# Fitting a nanobody to an archaeal acetate–CoA ligase

This site on an archaeal acetate–CoA ligase (ADP-forming) mixes aromatic and aliphatic side chains with acidic residues and glycine-rich loops. The chemical problem for a nanobody is to cover the greasy surfaces without stranding carboxylates or backbone groups away from water and hydrogen-bond partners.

Target sequence: MLDKKDVSETLKTVREAERKILTEYESKNILSEMEIPVIETVLVNSKLEAVEVARRLKYPVVMKVSSPDITSRSEAEAIRVGLTSELEVRQAFEDIRINARSYRSEADVKGVVVQKYVPNALEVVIRITQDESFGPTVVFSIGGVWTDFLQDISYRLAPVSKSDAGEMIKEIEGYPVLLGSGEGNPVDVSALEDIIHKISQIPEEYEDILEVSLDPVFALEEGKGATVVDARIELK

Starting nanobody sequence: QLQLVESGGGLVQAGGSLRLSCTASGSTSSMGWFRQGPGKEREFVAVIFLAGDGTYYVDSVKGRFTISRDNAKNTLYLQMNSLKSEDTAVYYCAAYANSYTGKTYWGKGTRVTVSS

In silico complex, binder last:
Amino acid sequence: MLDKKDVSETLKTVREAERKILTEYESKNILSEMEIPVIETVLVNSKLEAVEVARRLKYPVVMKVSSPDITSRSEAEAIRVGLTSELEVRQAFEDIRINARSYRSEADVKGVVVQKYVPNALEVVIRITQDESFGPTVVFSIGGVWTDFLQDISYRLAPVSKSDAGEMIKEIEGYPVLLGSGEGNPVDVSALEDIIHKISQIPEEYEDILEVSLDPVFALEEGKGATVVDARIELK
Amino acid sequence: QLQLVESGGGLVQAGGSLRLSCTASGSTSSMGWFRQGPGKEREFVAVIFLAGDGTYYVDSVKGRFTISRDNAKNTLYLQMNSLKSEDTAVYYCAAYANSYTGKTYWGKGTRVTVSS
Repeated sequence: MLDKKDVSETLKTVREAERKILTEYESKNILSEMEIPVIETVLVNSKLEAVEVARRLKYPVVMKVSSPDITSRSEAEAIRVGLTSELEVRQAFEDIRINARSYRSEADVKGVVVQKYVPNALEVVIRITQDESFGPTVVFSIGGVWTDFLQDISYRLAPVSKSDAGEMIKEIEGYPVLLGSGEGNPVDVSALEDIIHKISQIPEEYEDILEVSLDPVFALEEGKGATVVDARIELK
Repeated sequence: QLQLVESGGGLVQAGGSLRLSCTASGSTSSMGWFRQGPGKEREFVAVIFLAGDGTYYVDSVKGRFTISRDNAKNTLYLQMNSLKSEDTAVYYCAAYANSYTGKTYWGKGTRVTVSS
């Protein structure tokens, strides 16, 4: 079981800074303490650190600005994907910081995060939101732009049992996508059930947390797990 | 910038077949087809995901259309069989390059006309 004191201390730190939005790095650390699988993400503050981390994580890597004040890193041009060399990493570190300042001169830039680039994974979205009538609700969908066009979403009131997590995954019309086609392997649905179950406990454990968004979660092949690639936590 | 180039549209008699192609200038995590008929809103047709080759079709084309791709060429295909007059539309290719940037890219479209 996670050490609730460490999570509570992080939430207190954010609240004392008068923020409601955790950075991706802060969010992933909290989720990791709750034993939710997150992709390893390292905050760096120099080109040298960025290169050292990129080598350890192994190319290709992704680099993204870490700032509570920049909500769309793509619009700010403060994200670089698929970096394959020390030269690219050094340049990306510089570009990201310059672009973040150009986008919002007053942004609190905490640094740059480095993470492994994972290609070719099926993306899902798992969220905790607040329903005006029923309270905390878990939301599941296949990720990416297609979800907006299909509006293929399932819901459950939190908390969600493992059995109910399995049922909500199967309820989306896109469930066959998770099973693959032809000789394609299904994704690790059991790993998704576990993430849904764990995240659904958050509202009872931490009153201060308003919303959690896991977007995307990469669903790997059956038996290979799932991992949270990007996350956002919002406080009340 | 990811660029998408469609081809293969044309005039065909009802009951006939056409094959649409869409070539992407770079890697994608998923690609799909939309269409817009005369006086109608753009509608989803089919999608294929890179992972597992999972596919999803709108009900009106199931059994008649087959979406596929060639990863080595970054090319998406739509095999359209047993065409009907209601399949007349401009067909658009769409692609989702990766989740990290969150951007969707659209082609300019290719016209399919099914005559009765």

Every structure and every shift in binding described here came from computation, with nothing measured in a laboratory. Each variant carried a pair of nanobody mutations and was compared with its parent, the best design so far, called the incumbent.

## Ala51 to Asn and Ser99 to Asp

Binder Ala51 rested against target Ala121 and Leu122, while binder Ser99 hydrogen-bonded to target Glu123 and touched Pro216. Engineered into the incumbent, these mutations loosened predicted binding and were dropped.

Asn51 kept only target Leu122, and Asp99 left its former partners. Repulsion between the new carboxylate and target Glu123 was a plausible cause, although Asn51 may have contributed.

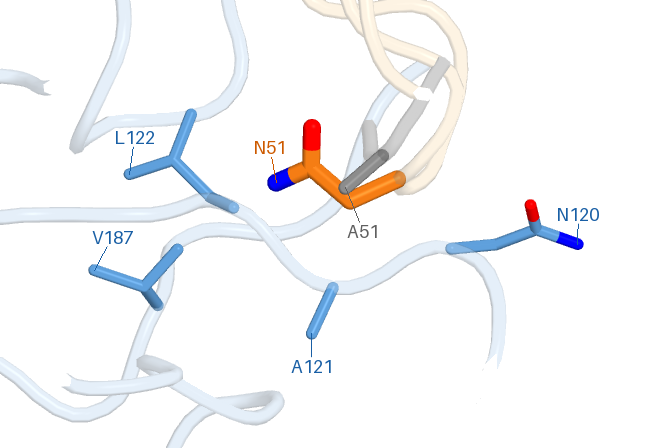
Ala51 to Asn, with the old side chain in gray, the new one in orange, and target Asn120, Ala121, Leu122 and Val187 in blue. Dashes in these pictures mark polar contacts in a single prediction; the description keeps to bonds found in a majority of the models.

## Ser30 to Glu and Leu50 to Phe

Binder Ser30 hydrogen-bonded to target Trp146, and binder Leu50 lay against target Asn120. When both were replaced, predicted binding stayed about flat, and the incumbent remained.

Glu30 and Phe50 touched the same partners, but the hydrogen bond disappeared, as did one from binder Tyr100 to the target Val118 backbone. Neither bond seemed essential here.

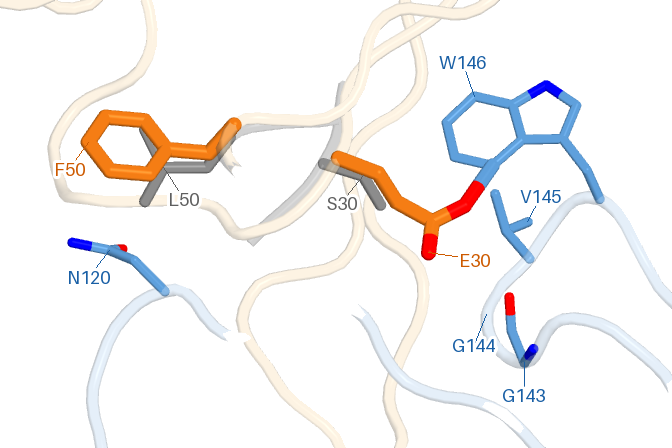
Ser30 to Glu and Leu50 to Phe, with target Asn120, Val145 and Trp146.

## Phe49 to Trp and Thr55 to Val

Binder Phe49 sat among target Leu122, Ile142, Trp146 and Val177, the last of which binder Thr55 grazed. Swapped in together, the mutations impaired modelled binding and were discarded.

Trp49 kept the same neighbors. Val55 gained a backbone hydrogen bond to target Ser181, but binder Gly52 and Asp53 lost theirs, suggesting that the larger ring or the valine had shifted this binder loop.

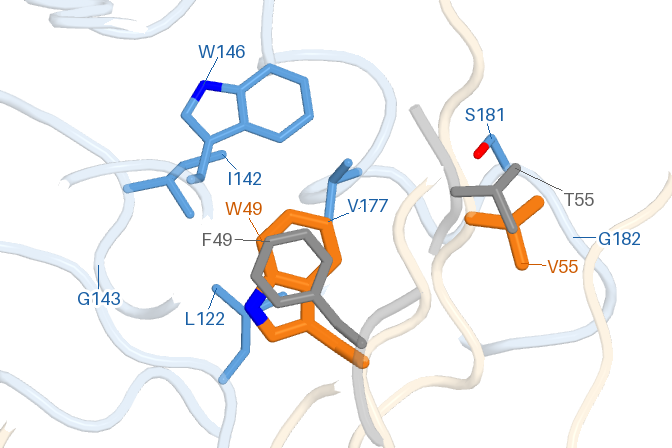
Phe49 to Trp and Thr55 to Val, with target Leu122, Ile142, Trp146, Val177 and Ser181.

## Ala51 to Val and Ser99 to Ala

This variant enlarged binder Ala51, beside target Ala121 and Leu122, and removed the hydroxyl of binder Ser99, beside target Glu123. The mutations roughly preserved predicted binding and were not adopted.

Val51 touched target Asn120 and Ala121. Ala99 made no hydrogen bonds but lay against target Glu123, Pro216 and Phe218. The serine's polar contacts therefore appeared dispensable, which made their loss an unlikely explanation for the Asp99 variant.

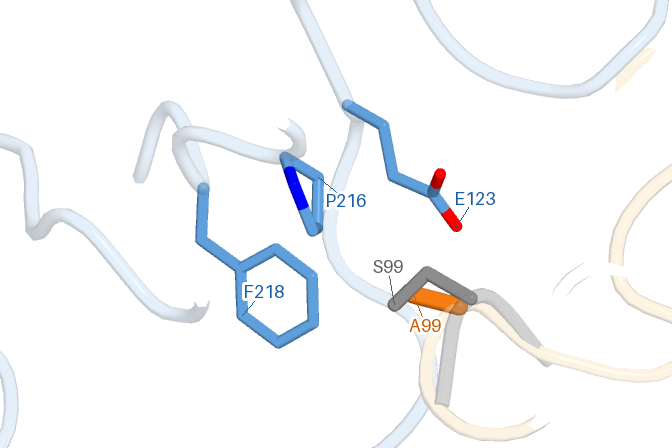
Ser99 to Ala, with target Glu123, Pro216 and Phe218.

## Ser30 to Ile and Phe49 to Val

Binder Ser30 and Phe49 both contacted target Trp146, through a hydrogen bond and an aromatic ring respectively. With these mutations applied, computed binding fell sharply, and the incumbent stood.

Ile30 still touched the tryptophan, without the bond. Val49 no longer reached target Ile142 or Trp146, and the nearby hydrogen bonds to target Ser181 vanished. Valine was probably too small for this hydrophobic patch, though its effect was not isolated.

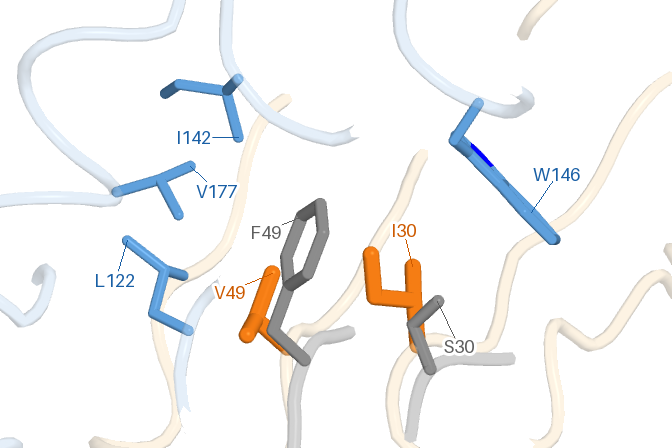
Phe49 to Val and Ser30 to Ile, with target Leu122, Ile142, Trp146 and Val177.

## Tyr56 to Lys and Lys103 to Leu

Binder Tyr56 spanned target Leu150, Gly174 and Val177 and hydrogen-bonded to Glu173, while binder Lys103 hardly reached target Ser74. Swapped into the incumbent, the pair severely impaired predicted binding and was rejected.

Lys56 formed a salt bridge with target Glu173 but lost Gly174 and Val177, and Leu103 settled against target Ser74. The new charge pair apparently could not replace the broad surface of a ring.

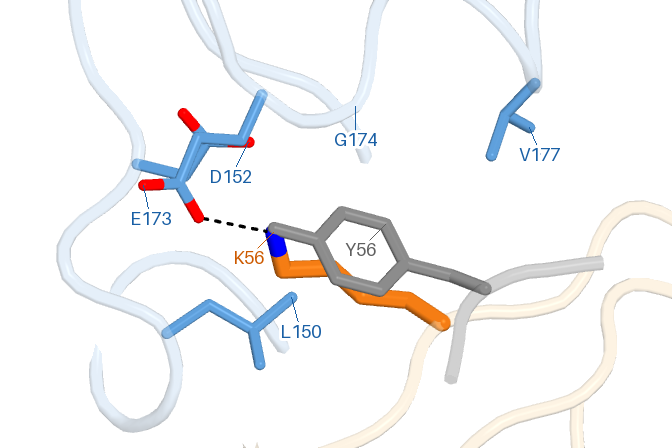
Tyr56 to Lys, with target Leu150, Glu173, Gly174 and Val177.

## Gly52 to Tyr and Gly54 to Thr

Binder Gly52 shared a backbone hydrogen bond with target Ser181, and binder Gly54 skimmed target Val177, Gly180 and Ser181. Engineering in these side chains left modelled binding about the same, so the glycines stayed.

Tyr52 reached target Gly184, Asn185 and Glu221, and Thr54 pressed closer to its neighbors. However, binder Ser30 and Phe34 lost target Trp146, so gains in one place may have been cancelled in another.

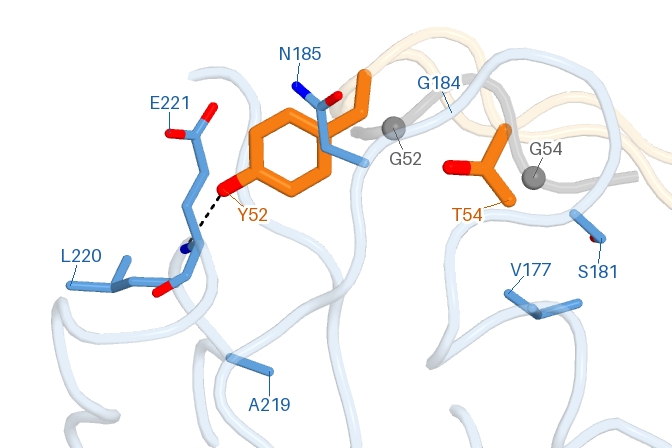
Gly52 to Tyr and Gly54 to Thr, with target Val177, Ser181, Gly184, Asn185 and Glu221.

## Val47 to Leu and Tyr100 to Ile

Binder Val47 touched target Trp146. Binder Tyr100 nestled among target Val62, Val81, Tyr117, Phe218 and Val229 and hydrogen-bonded to the Val118 backbone. When both were mutated, predicted binding went down, and the variant was set aside.

Leu47 kept its partner. Ile100 retained the target valines and added Ile79, but lost the aromatic neighbors and the hydrogen bond. Hydrophobicity alone seemed insufficient without tyrosine's reach and shape.

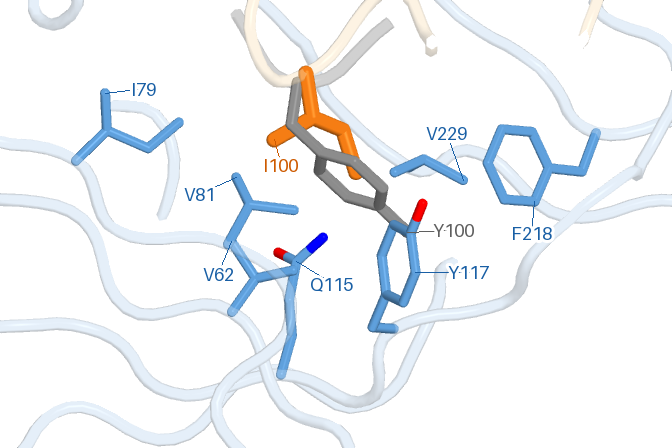
Tyr100 to Ile, with target Val62, Ile79, Val81, Tyr117, Phe218 and Val229.

## Phe49 to Val and Ala51 to Met

Binder Phe49 bridged target Leu122, Ile142, Trp146 and Val177, and binder Ala51 adjoined target Ala121 and Leu122. Swapping in these mutations impaired computed binding, and neither was kept.

Val49 held only target Val177, while Met51 merely brushed target Asn120. Valine at position 49 had again accompanied a decline, now with a different partner mutation, strengthening the inference that the ring mattered.

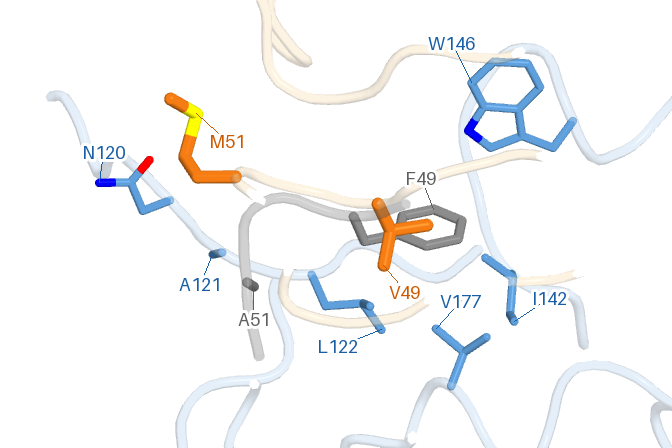
Phe49 to Val and Ala51 to Met, with target Asn120, Leu122, Ile142, Trp146 and Val177.

## Tyr96 to Leu and Thr104 to Leu

Binder Tyr96 lay against target Gly144, and binder Thr104 against target Val145. Engineered into the incumbent, the leucines tightened predicted binding, and this variant became the new incumbent.

Leu96 contacted target Val145, while Leu104 covered target Val145, Trp146 and Phe149. Fuller burial of this greasy stretch was the likely benefit, although neither leucine was tested alone.

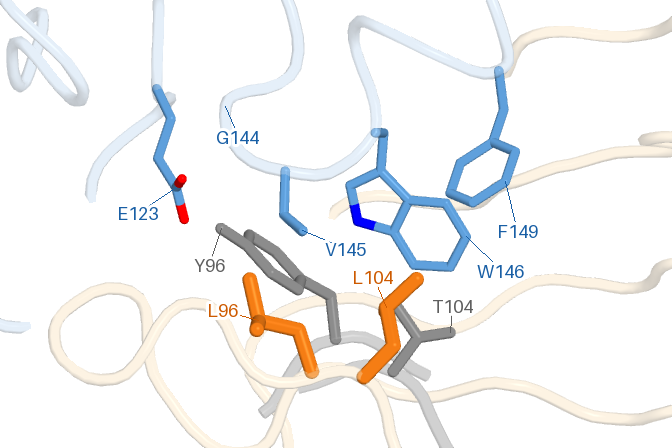
Tyr96 to Leu and Thr104 to Leu, with target Gly144, Val145, Trp146 and Phe149.

## Val47 to Ile and Ala51 to Val

Binder Val47 still touched target Trp146, and binder Ala51 still met target Ala121 and Leu122. When both were enlarged, modelled binding held roughly level, leaving the incumbent in place.

Ile47 added target Leu150, and Val51 traded target Leu122 for Asn120. These positions seemed to accept a little more bulk without rewarding it.

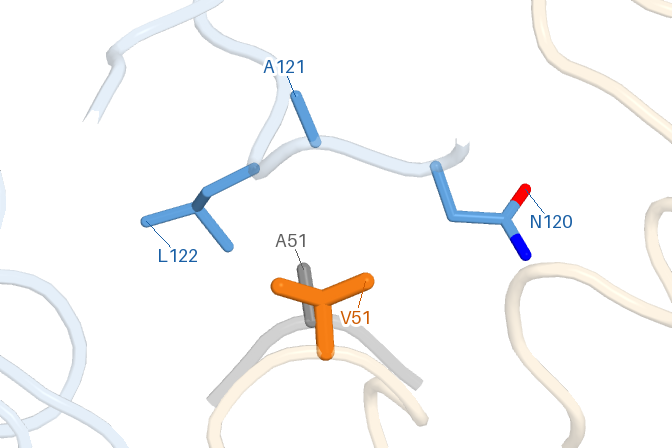
Ala51 to Val, with target Asn120, Ala121 and Leu122.

## Leu96 to Gly and Asn98 to Trp

Binder Leu96 leaned on target Val145, and binder Asn98 on target Val81. Swapped into the incumbent, these mutations weakened predicted binding and were abandoned.

Gly96 scarcely reached target Val145 and Trp146, while Trp98 lay against target Tyr117, Pro119 and Asn120. Removing the leucine may have left a gap or made the loop more flexible, a cost the tryptophan apparently did not repay.

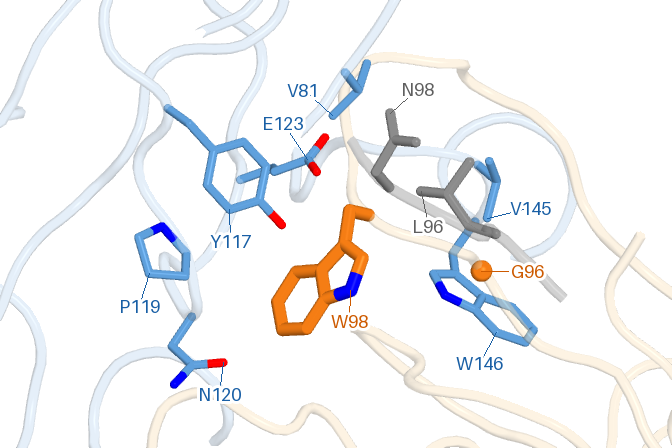
Asn98 to Trp and Leu96 to Gly, with target Val81, Tyr117, Pro119, Asn120 and Val145.

## Gly52 to Asn and Ser99 to Ala

In this incumbent, binder Gly52 only skirted target Ser181 and Gly184, while binder Ser99 hydrogen-bonded to target Glu123 and touched Phe218. With the mutations applied, predicted binding went up, and both were carried forward.

Asn52 hydrogen-bonded to the backbone of target Val177, Ser181 and Asn185, and Ala99 kept target Phe218. An amide suits exposed backbone because it can both donate and accept hydrogen bonds. Ala99 had earlier appeared in a neutral variant, so Asn52 was the likelier contributor, though this was unproven.

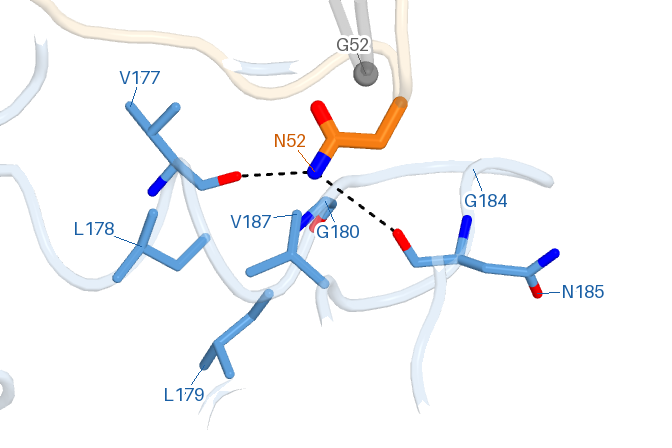
Gly52 to Asn, with target Val177, Gly180, Gly184 and Asn185.

## Leu50 to Phe and Gly54 to Ala

Binder Leu50 had only glancing contact with target Asn120, as did binder Gly54 with target Val177, Gly180 and Ser181. Engineered in together, the mutations tightened computed binding and joined the incumbent.

Ala54 rested against target Val177, whereas Phe50 found no consistent partner. The added methyl may have filled a gap or steadied the loop, but other contacts were lost, and the interface explained the gain only partly.

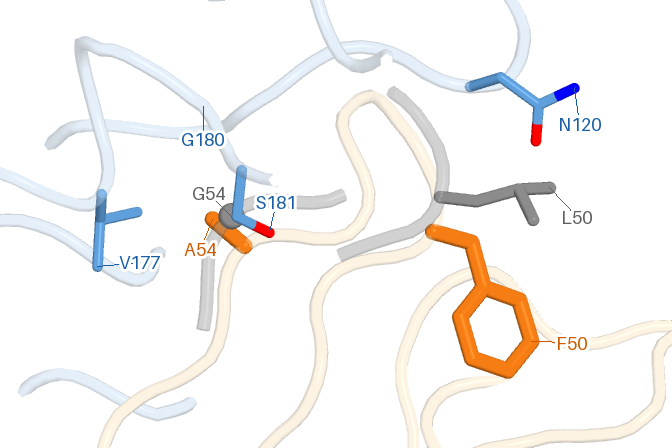
Gly54 to Ala and Leu50 to Phe, with target Asn120, Val177, Gly180 and Ser181.

## Asp53 to Pro and Asn98 to Val

The backbone of binder Asp53 hydrogen-bonded to target Ser181, and binder Asn98 touched target Val81. Swapping in this pair impaired predicted binding, so the incumbent was retained.

Val98 kept its partner, but Pro53 lost the hydrogen bond, and a salt bridge from binder Lys62 to target Glu173 also disappeared. Proline, with its constrained backbone and no amide hydrogen, may have reshaped the loop.

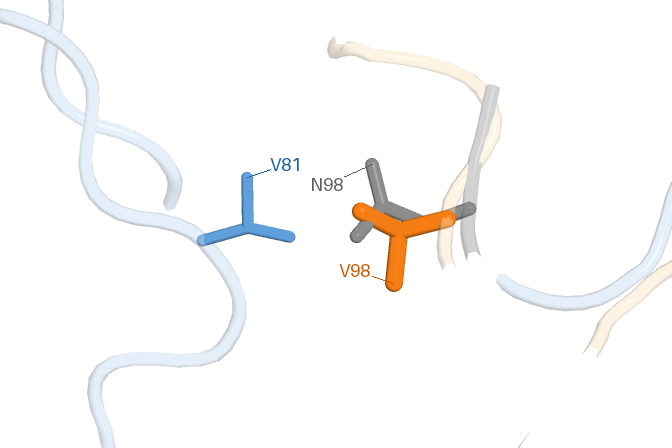
Asn98 to Val, with target Val81.

## Ala94 to Gly and Tyr100 to Ala

Binder Ala94 touched target Trp146, and binder Tyr100 filled the pocket lined by target Val62, Val81, Tyr117, Phe218 and Val229. When both were trimmed, modelled binding dropped steeply, and the variant was discarded.

Gly94 hardly reached the tryptophan. Ala100 retained only target Val62 and could not hydrogen-bond to Val118. The emptied pocket was probably the main cost, consistent with the Ile100 variant, although Gly94 may have added to it.

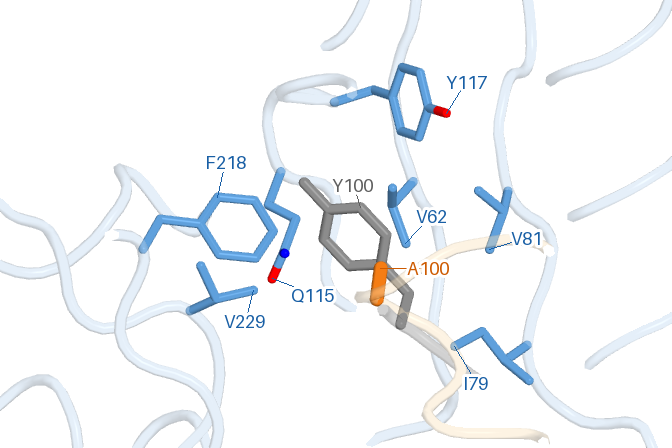
Tyr100 to Ala, with target Val62, Val81, Tyr117, Phe218 and Val229.

## The resulting nanobody

The best design combined Leu50 to Phe, Gly52 to Asn, Gly54 to Ala, Tyr96 to Leu, Ser99 to Ala and Thr104 to Leu. It was predicted to bind far better than the starting nanobody, and its interface was modelled with confidence.

Final sequence: QLQLVESGGGLVQAGGSLRLSCTASGSTSSMGWFRQGPGKEREFVAVIFFANDATYYVDSVKGRFTISRDNAKNTLYLQMNSLKSEDTAVYYCAALANAYTGKLYWGKGTRVTVSS

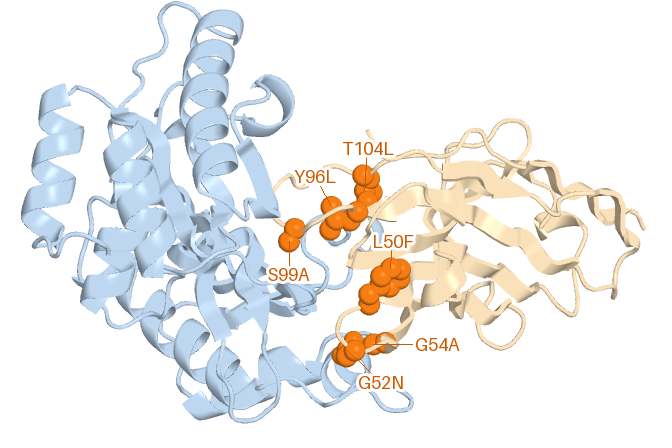
The whole final complex, with the target in pale blue, the binder in pale orange, and side chains that differ from the start as orange spheres.

## What this target wants from a binder

Because mutations came in pairs, preferences at single positions remain inferences. The predictions favored keeping an aromatic core on the binder: Phe49 against target Leu122, Trp146 and Val177, Tyr56 across target Leu150 and Val177, and Tyr100 in the pocket by target Tyr117 and Phe218.

Around that core, they favored leucines at binder positions 96 and 104 to cover target Val145, Trp146 and Phe149. Along the target stretch from Val177 to Asn185, they favored an amide at binder position 52, an intact backbone hydrogen bond at 53 and a small nonpolar side chain at 54. Serine or alanine suited binder position 99, and modest aliphatic enlargement was tolerated at 47 and 51.

The predictions disfavored variants that shrank the core aromatics, even in exchange for a salt bridge, or enlarged binder Phe49 to Trp. They also argued against proline at binder position 53, glycine at 96, and an acid at 99 beside target Glu123.